User: The target is the molybdopterin synthase sulfur carrier subunit from Acetobacter peroxydans.

Target sequence: MTVTVLYFAALRERIGCESQMLDIPPEGLAVSDLLARLGAADAHTATALAEEPRLRVAVNHTLCAMHDLVRPGDEVAVFPPMTGG

Starting binder: NSSYQRVDFRKVNFEGLDRDELSYYIYRFFDQYLSRRQVEEIKRRAEEAGLSDEAYFEVLVLLIMRAAREGATSAAEIMNLYLETLREYVRRHQ

Predicted starting complex, target first:
């Protein structure tokens, strides 16, 4: 079962893709575990995520914390803070 | 995996959104309507106008709210709205 992951701004450029699909358990997983899986799947992604000190995540257009649950079929946006913050 | 839904910005209630929520919608707006070069032009013009990071953020929020209210959906319309919004902002904060 999968989620769709979207990358924005400088993160998109550093990872080299706009979006990807990721297999997740049917019961879902925490945002933090999702990010760890993205990094485990690709070294460029791992580096880009690690170098972003204040990474933000939105699930289905709602900002989420690292402990929040992501379920199969969700859209997960990963983006850096906007400049001026 | 490239078929995520387009956002209907006319339906977004911008009032009460925090900075991170607004940032998400700005990034989504840029992705939906503008090329990479047009986004770079937006940044360049703000820098040329001497905007602080906070002023730049405020101009972008004003842009997406205005575009949503006016139903602007073409890159040309949005770039014109940006230039108008930027000029008005600079004039008010001279």
């Amino acid at each position: 079962m999968t989620v769709t992951v979207l990358y924005f701004a400088a993160l998109r450029e550093r990872i080299g893709c706009e979006s990807q699909m990721l297999d997740i358990p049917p019961e879902g997983l925490a945002v933090s575990d999702l990010l760890a899986r993205l990094g485990a799947a690709d070294a460029h992604t791992a580096t880009a995520l690690a170098e972003e000190p204040r990474l933000r995540v939105a699930v289905n257009h709602t900002l989420c914390a690292m402990h929040d649950l992501v379920r199969p079929g969700d859209e997960v946006a990963v983006f850096p803070p906007m400049t001026g913050g | 995996n490239s078929s995520y839904q387009r956002v209907d910005f006319r339906k977004v209630n911008f009032e009460g959104l925090d900075r991170d929520e607004l940032s998400y919608y700005i990034y989504r707006f840029f992705d939906q309507y503008l090329s990479r070069r047009q986004v770079e032009e937006i940044k360049r013009r703000a820098e040329e106008a001497g905007l602080s990071d906070e002023a730049y953020f405020e101009v972008l929020v004003l842009l997406i709210m205005r575009a949503a209210r006016e139903g602007a959906t073409s890159a040309a319309e949005i770039m014109n709205l940006y230039l108008e919004t930027l000029r008005e902002y600079v004039r008010r904060h001279q």

Expert: Every structure and change in binding described here is predicted, not measured.

User: Binder N1 has no steady target contact, while Y27 lies against target F8, A9, F79, P80 and M82 and hydrogen-bonds to the P80 backbone. Is complex formation predicted to be favoured or disfavoured by N1G+Y27A?

Expert: Strongly disfavoured, so the starting design remains the incumbent. The variant cannot be placed reliably on the target. Losing a ring that spans so much nonpolar surface is the likely cause, though the two substitutions are not separated.

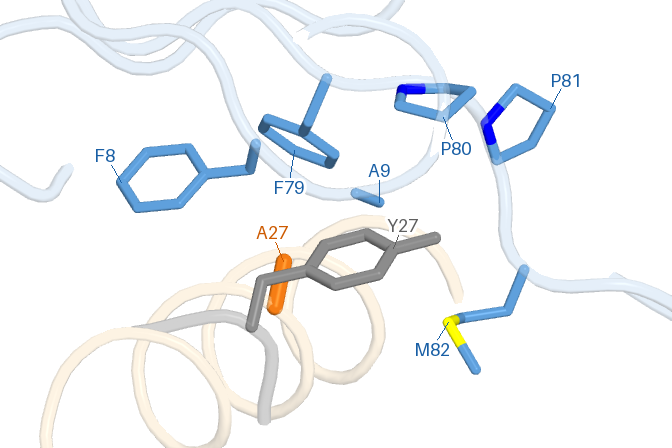
Binder Y27A, old side chain gray and new orange, with target F8, A9 and F79 to M82 in blue. Dashes in these pictures mark polar contacts in a single prediction; the text counts only contacts that most of the models share.

User: Binder R19 grazes target M82, T83 and G84. Binder Y24 covers target A58, H61, A77 and F79 and hydrogen-bonds to H61. Does R19Q+Y24M leave the target bound more firmly in the prediction?

Expert: No, less firmly. Q19 only brushes target G85, and M24 keeps target H61 and F79 but loses A58, A77 and the hydrogen bond. New contacts from binder V7 to target H61 and binder S23 to the target M82 backbone do not compensate. Methionine probably fills the tyrosine's site incompletely.

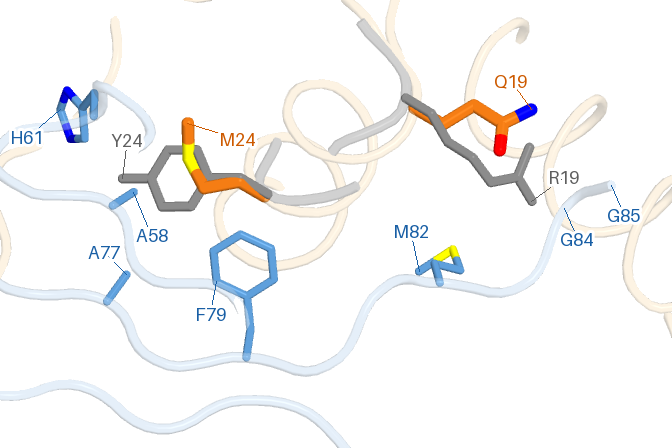
Binder R19Q+Y24M with target A58, H61, A77, F79, M82, G84 and G85.

User: Binder S23, in helix 1, rests against target M82. Does S23Y bring about stronger predicted binding than the incumbent's?

Expert: No, predicted binding weakens sharply, and no dependable bound arrangement emerges. Serine is small, and there is probably too little room here for a tyrosine ring.

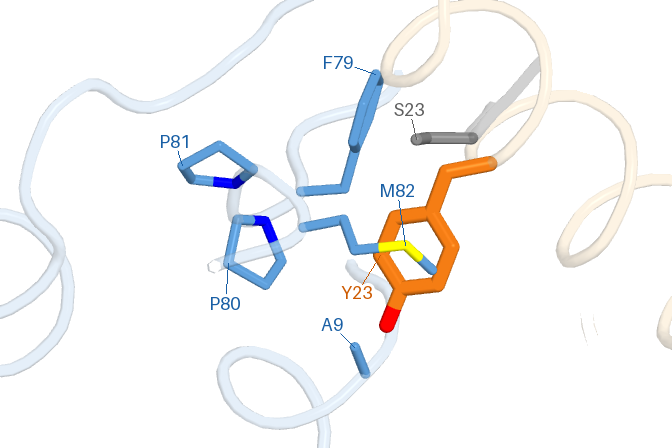
Binder S23Y with target A9, F79, P80, P81 and M82.

User: In the binder's opening loop, Q5 just reaches target E75 and V7 just reaches target H61. Rate Q5R+V7I: helps, hurts, or neutral?

Expert: It helps predicted binding, and this variant becomes the incumbent. R5 makes a backbone hydrogen bond to target E75, and I7 settles against target H61. Isoleucine's extra carbon may close a small gap, but either substitution could supply the gain.

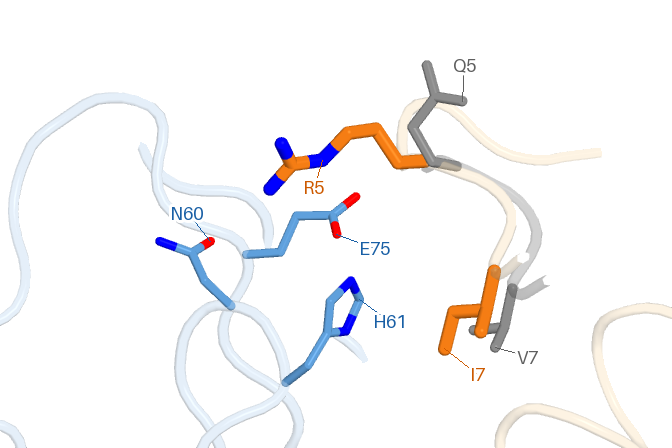
Binder Q5R+V7I with target N60, H61 and E75.

User: Binder Y4 touches target L6 and E75, binder Y24 occupies the target patch around A58 and H61, and binder L60 in helix 3 skims target M82. What is the expected affinity change for Y4E+Y24R+L60F?

Expert: A large predicted decrease, with no trustworthy placement on the target. Trading two interface rings for charged side chains plausibly spoils the packing, although the blame cannot be divided among the three substitutions.

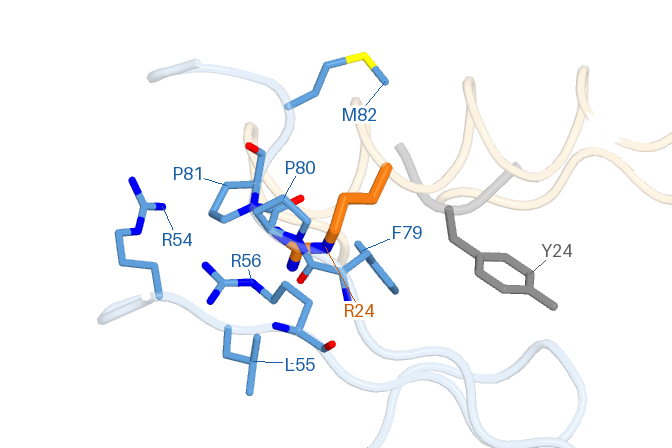
Binder Y24R, overlaid on the earlier design's pose, with target R54 to R56 and F79 to M82.

User: Binder S3 has no lasting contact, Y4 meets target L6 and E75, and binder S23 meets target M82. Is modelled complex formation favoured or disfavoured by S3D+Y4L+S23L?

Expert: Disfavoured. Neither D3 nor L4 holds the target. L23 reaches target F79, P81 and M82, and binder R5 gains a salt bridge to target E75, but binder Y27 loses target M82. Leucine at 23 may crowd its neighbour, and the contacts lost at position 4 may also matter.

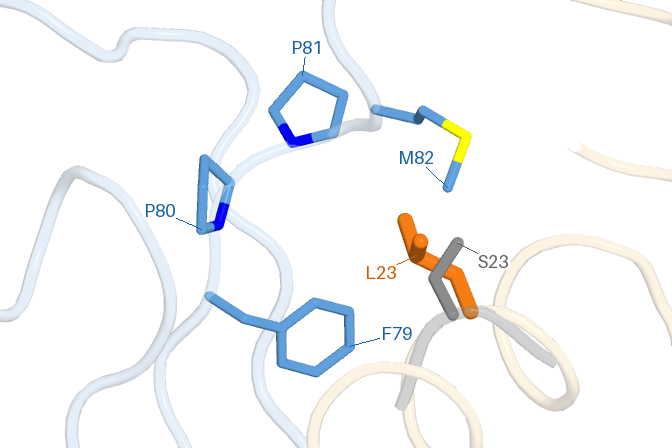
Binder S23L with target F79, P80, P81 and M82.

User: Binder Y4 still lies against target L6 and E75, while binder E40 in helix 2 has no steady partner on the target. Is the target predicted to be held more firmly with Y4F+E40R?

Expert: No, about as firmly, so the incumbent stays. F4 keeps target L6 but loses E75, and R40 makes no lasting contact. This suggests that the hydroxyl of binder Y4 is dispensable.

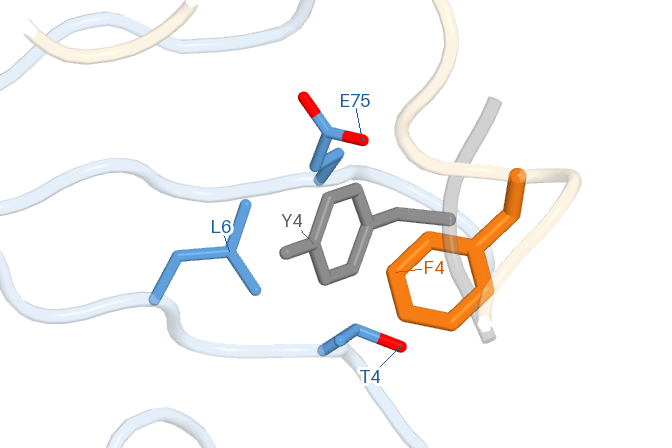
Binder Y4F with target T4, L6 and E75.

User: Binder E21, in helix 1, leans on target L63. Does E21H bring about stronger computed binding?

Expert: Yes, stronger binding is predicted, and E21H joins Q5R+V7I in the incumbent. H21 keeps target L63 and adds a hydrogen bond to the target H61 backbone. Binder Y27 also regains packing against target P80, which lapses with Q5R+V7I. Histidine probably suits this spot by offering both a flat face to the leucine and a polar nitrogen to the backbone.

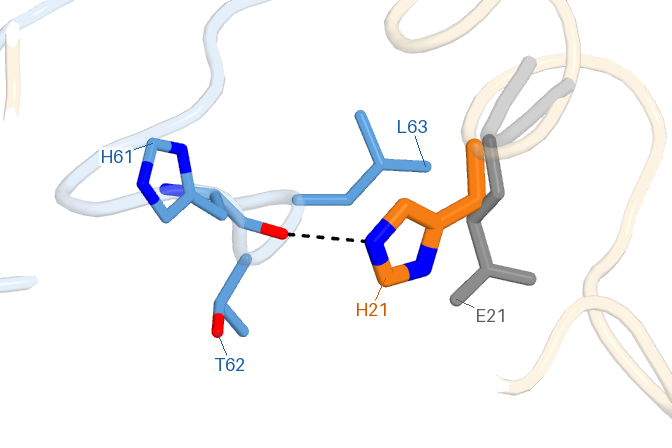
Binder E21H with target H61, T62 and L63.

User: Binder F30, also in helix 1, makes no consistent target contact. Rate F30W: helps, hurts, or neutral?

Expert: It hurts predicted binding badly, leaving no reliable complex. Interface contacts do not explain this. The larger ring might disturb the binder's own packing and shift the helix.

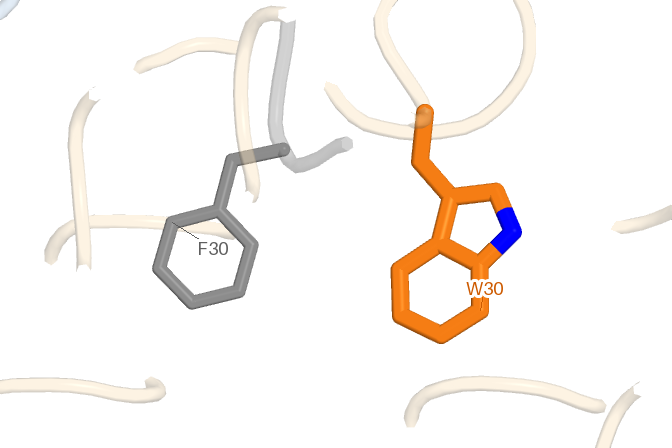
Binder F30W, overlaid on the earlier design's pose, with no target residue close enough to draw.

User: In the current incumbent, binder R5 only grazes target E75. What affinity change is expected for R5M?

Expert: None to speak of, and R5 stays. M5 brushes target E75 in much the same way, so a positive charge at this loop position seems to add little.

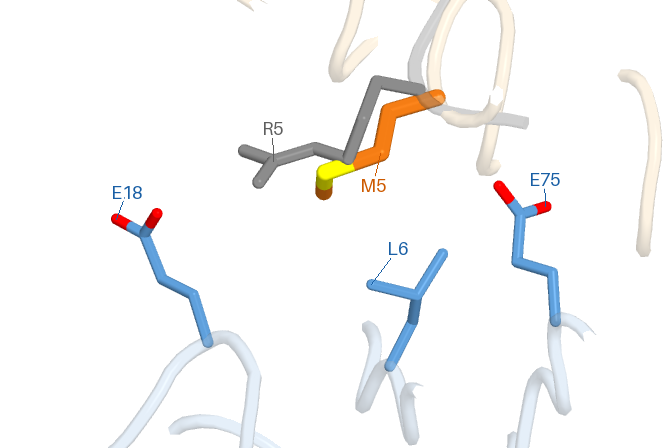
Binder R5M with target L6, E18 and E75.

User: Binder Y56, in helix 3, lightly touches target T83. Is complex formation predicted to be favoured or disfavoured by Y56W?

Expert: Neither; it is essentially unaffected, and the substitution is not kept. W56 has no steady target contact. Binder R19 and Y25 gain hydrogen bonds to the backbones of target T83 and H61, respectively, without evident benefit.

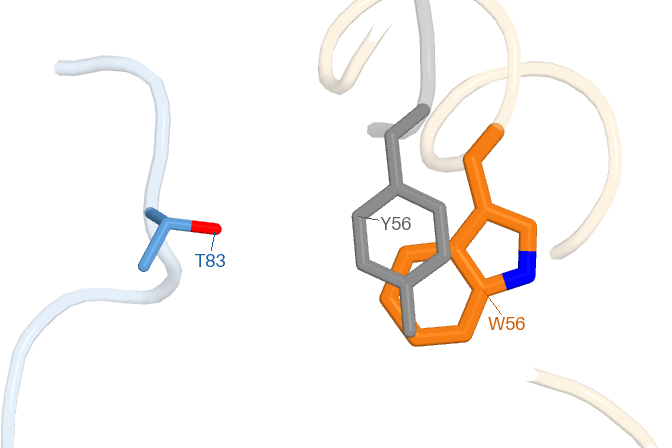
Binder Y56W with target T83.

User: Binder I26 sits against target M82, and binder Y27 spans target F8, A9, F79, P80 and M82, bonding to the P80 backbone. Does I26L+Y27N give a firmer predicted hold?

Expert: No, a far looser one, and the bound position becomes uncertain. Asparagine can form hydrogen bonds but cannot replace a broad aromatic surface. That reading fits the earlier variant containing Y27A, although I26L may contribute.

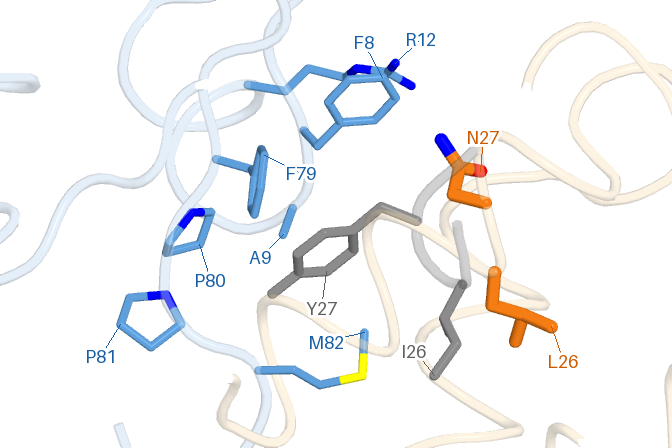
Binder I26L+Y27N, overlaid on the earlier design's pose, with target F8, A9, R12 and F79 to M82.

User: Binder Y27 has those same contacts. In binder helix 3, D53 touches target T83 and G84 and hydrogen-bonds to the G84 backbone, while binder L60 skims target M82. Does Y27F+D53P+L60Y strengthen predicted binding?

Expert: No, predicted binding roughly matches the incumbent, which stays. F27 preserves the tyrosine's packing without its hydrogen bond, P53 touches only target G84, and Y60 still just skims target M82. The ring at 27 seems to matter more than its hydroxyl, unless the other substitutions mask a cost.

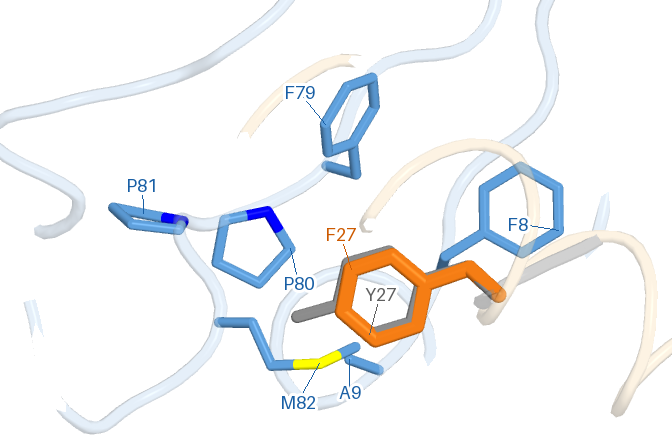
Binder Y27F with target F8, A9 and F79 to M82.

User: Binder Y24 contacts target A58, H61, A77 and F79, and binder Y56 brushes target T83. Rate Y24L+Y56W: helps, hurts, or neutral?

Expert: It hurts in the prediction. L24 retains only target H61 and F79, without the hydrogen bond, and W56 makes no steady contact. Packing also lapses between binder Y27 and target P80, and between binder D31 and target F8. Since Y56W alone is neutral, Y24L is the likely cause: like methionine, leucine leaves target A58 and A77 uncovered.

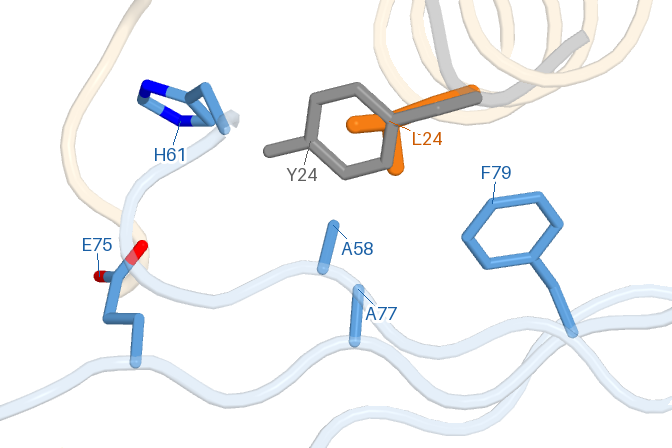
Binder Y24L with target A58, H61, E75, A77 and F79.

User: Binder R19, in helix 1, now hydrogen-bonds to target T83. Binder E40 and M65, in helices 2 and 3, have no stable target contacts. What is the expected affinity change for R19D+E40A+M65K?

Expert: A predicted increase, and all three substitutions enter the incumbent. None of the new residues touches the target steadily, and the bond to target T83 is gone. The contacts therefore do not explain the gain, and no single substitution can take the credit.

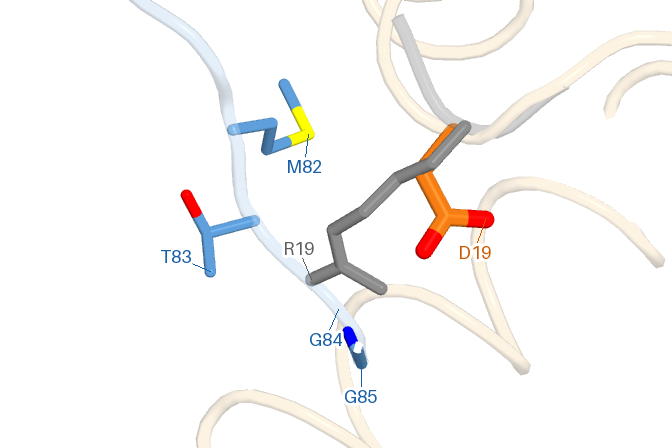
Binder R19D with target M82, T83, G84 and G85.

User: Binder Y25, in helix 1, makes glancing contact with target H61. Is computed complex formation favoured or disfavoured by Y25T?

Expert: Disfavoured. T25 has no steady target contact, although binder R28 gains a hydrogen bond to target H61. Threonine branches close to the backbone and tends to suit helices poorly, so it may unsettle the helix that carries most of the interface.

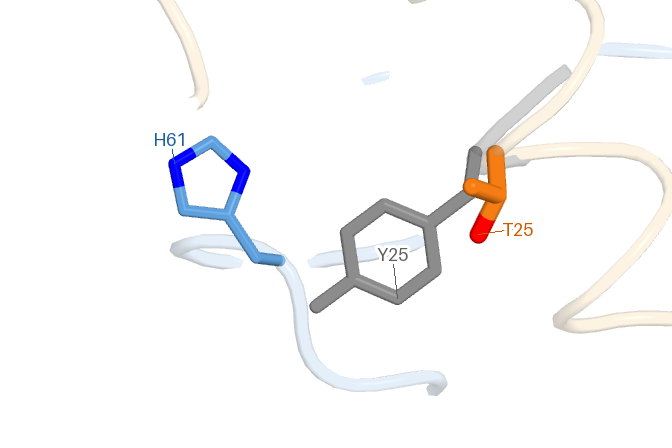
Binder Y25T with target H61.

User: Binder H21 touches target L63 and bonds to the H61 backbone. Binder Y27 covers the target patch around F8 and F79 and bonds to the P80 backbone. Is the target bound more firmly in the H21F+Y27F prediction?

Expert: No, far less firmly. F21 contacts target T62 and L63, and F27 keeps target F8, A9, F79 and M82, but both hydrogen bonds and the P80 packing vanish. Binder R5 also loses its bond to target E75, and binder S23 its packing against target M82. Because Y27F is tolerated in an earlier combination, suspicion falls on H21F or on losing both polar anchors together.

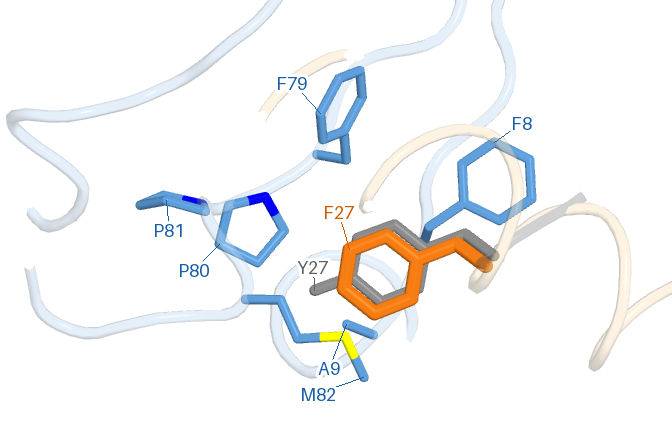
Binder Y27F with target F8, A9, F79, P80, P81 and M82.

User: Binder Y24 lies across target A58, H61, A77 and F79, hydrogen-bonded to H61. Does Y24W bring about stronger modelled binding?

Expert: No, modelled binding weakens greatly. W24 touches the same residues plus target F8, but lacks the hydrogen bond. Binder H21 loses its bond to the target H61 backbone, and binder R28 its salt bridge to target E75. The bulkier ring probably pushes neighbouring polar pairs out of alignment.

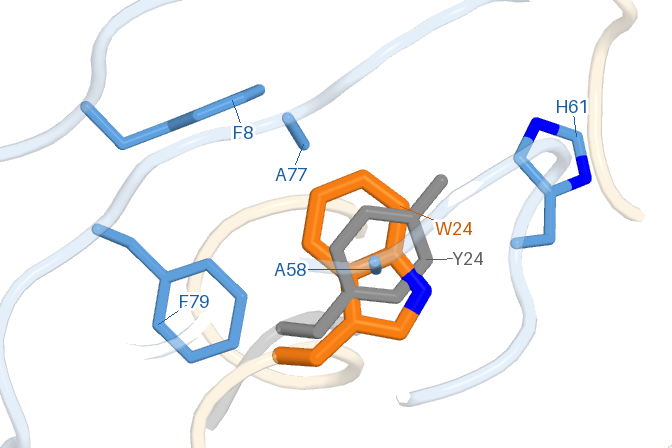
Binder Y24W with target F8, A58, H61, A77 and F79.

User: Which design is best overall?

Expert: The incumbent carrying Q5R+V7I+R19D+E21H+E40A+M65K. It is predicted to bind far better than the starting design, and its interface is modelled with confidence.

Final binder: NSSYRRIDFRKVNFEGLDDDHLSYYIYRFFDQYLSRRQVAEIKRRAEEAGLSDEAYFEVLVLLIKRAAREGATSAAEIMNLYLETLREYVRRHQ

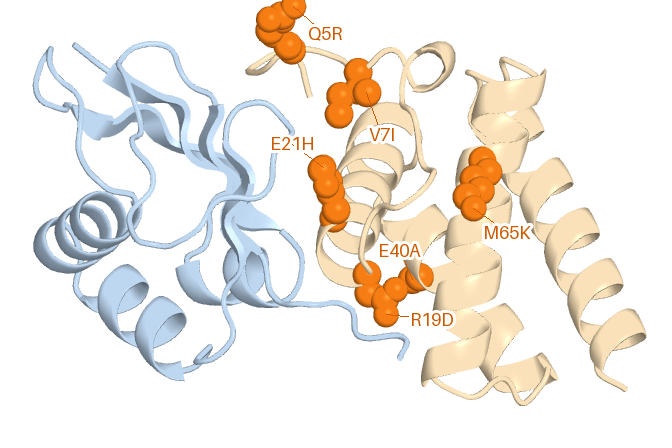
The whole final complex, with the target pale blue, the binder pale orange and side chains that differ from the start as orange spheres.

User: What does this target want from a binder?

Expert: The predictions favour an interface built on binder helix 1, with aromatic rings at 24 and 27. Position 24 prefers tyrosine, which covers target A58, A77 and F79 while bonding to H61. Position 27 appears to need a ring against target F8, A9, F79, P80 and M82, with tyrosine safer than phenylalanine. Nearby, histidine at 21 combines packing with a hydrogen bond to the target backbone, and a small serine suits 23.

Around this core, the modelled complex has salt bridges from binder D20, R28 and D31 to target R56, E75 and R12, respectively, and binder I26 and F57 rest against target M82, though none of these is varied alone. In the binder's opening loop, the predictions are consistent with keeping an aromatic residue at 4 against target L6 and isoleucine at 7 against target H61.

They argue against bulk at binder position 23, replacing tyrosine at 24, removing the ring at 27, and giving up the hydrogen bonds at 21 and 27 together. They also disfavour Y25T and F30W, so even helix 1 residues with little or no target contact need care.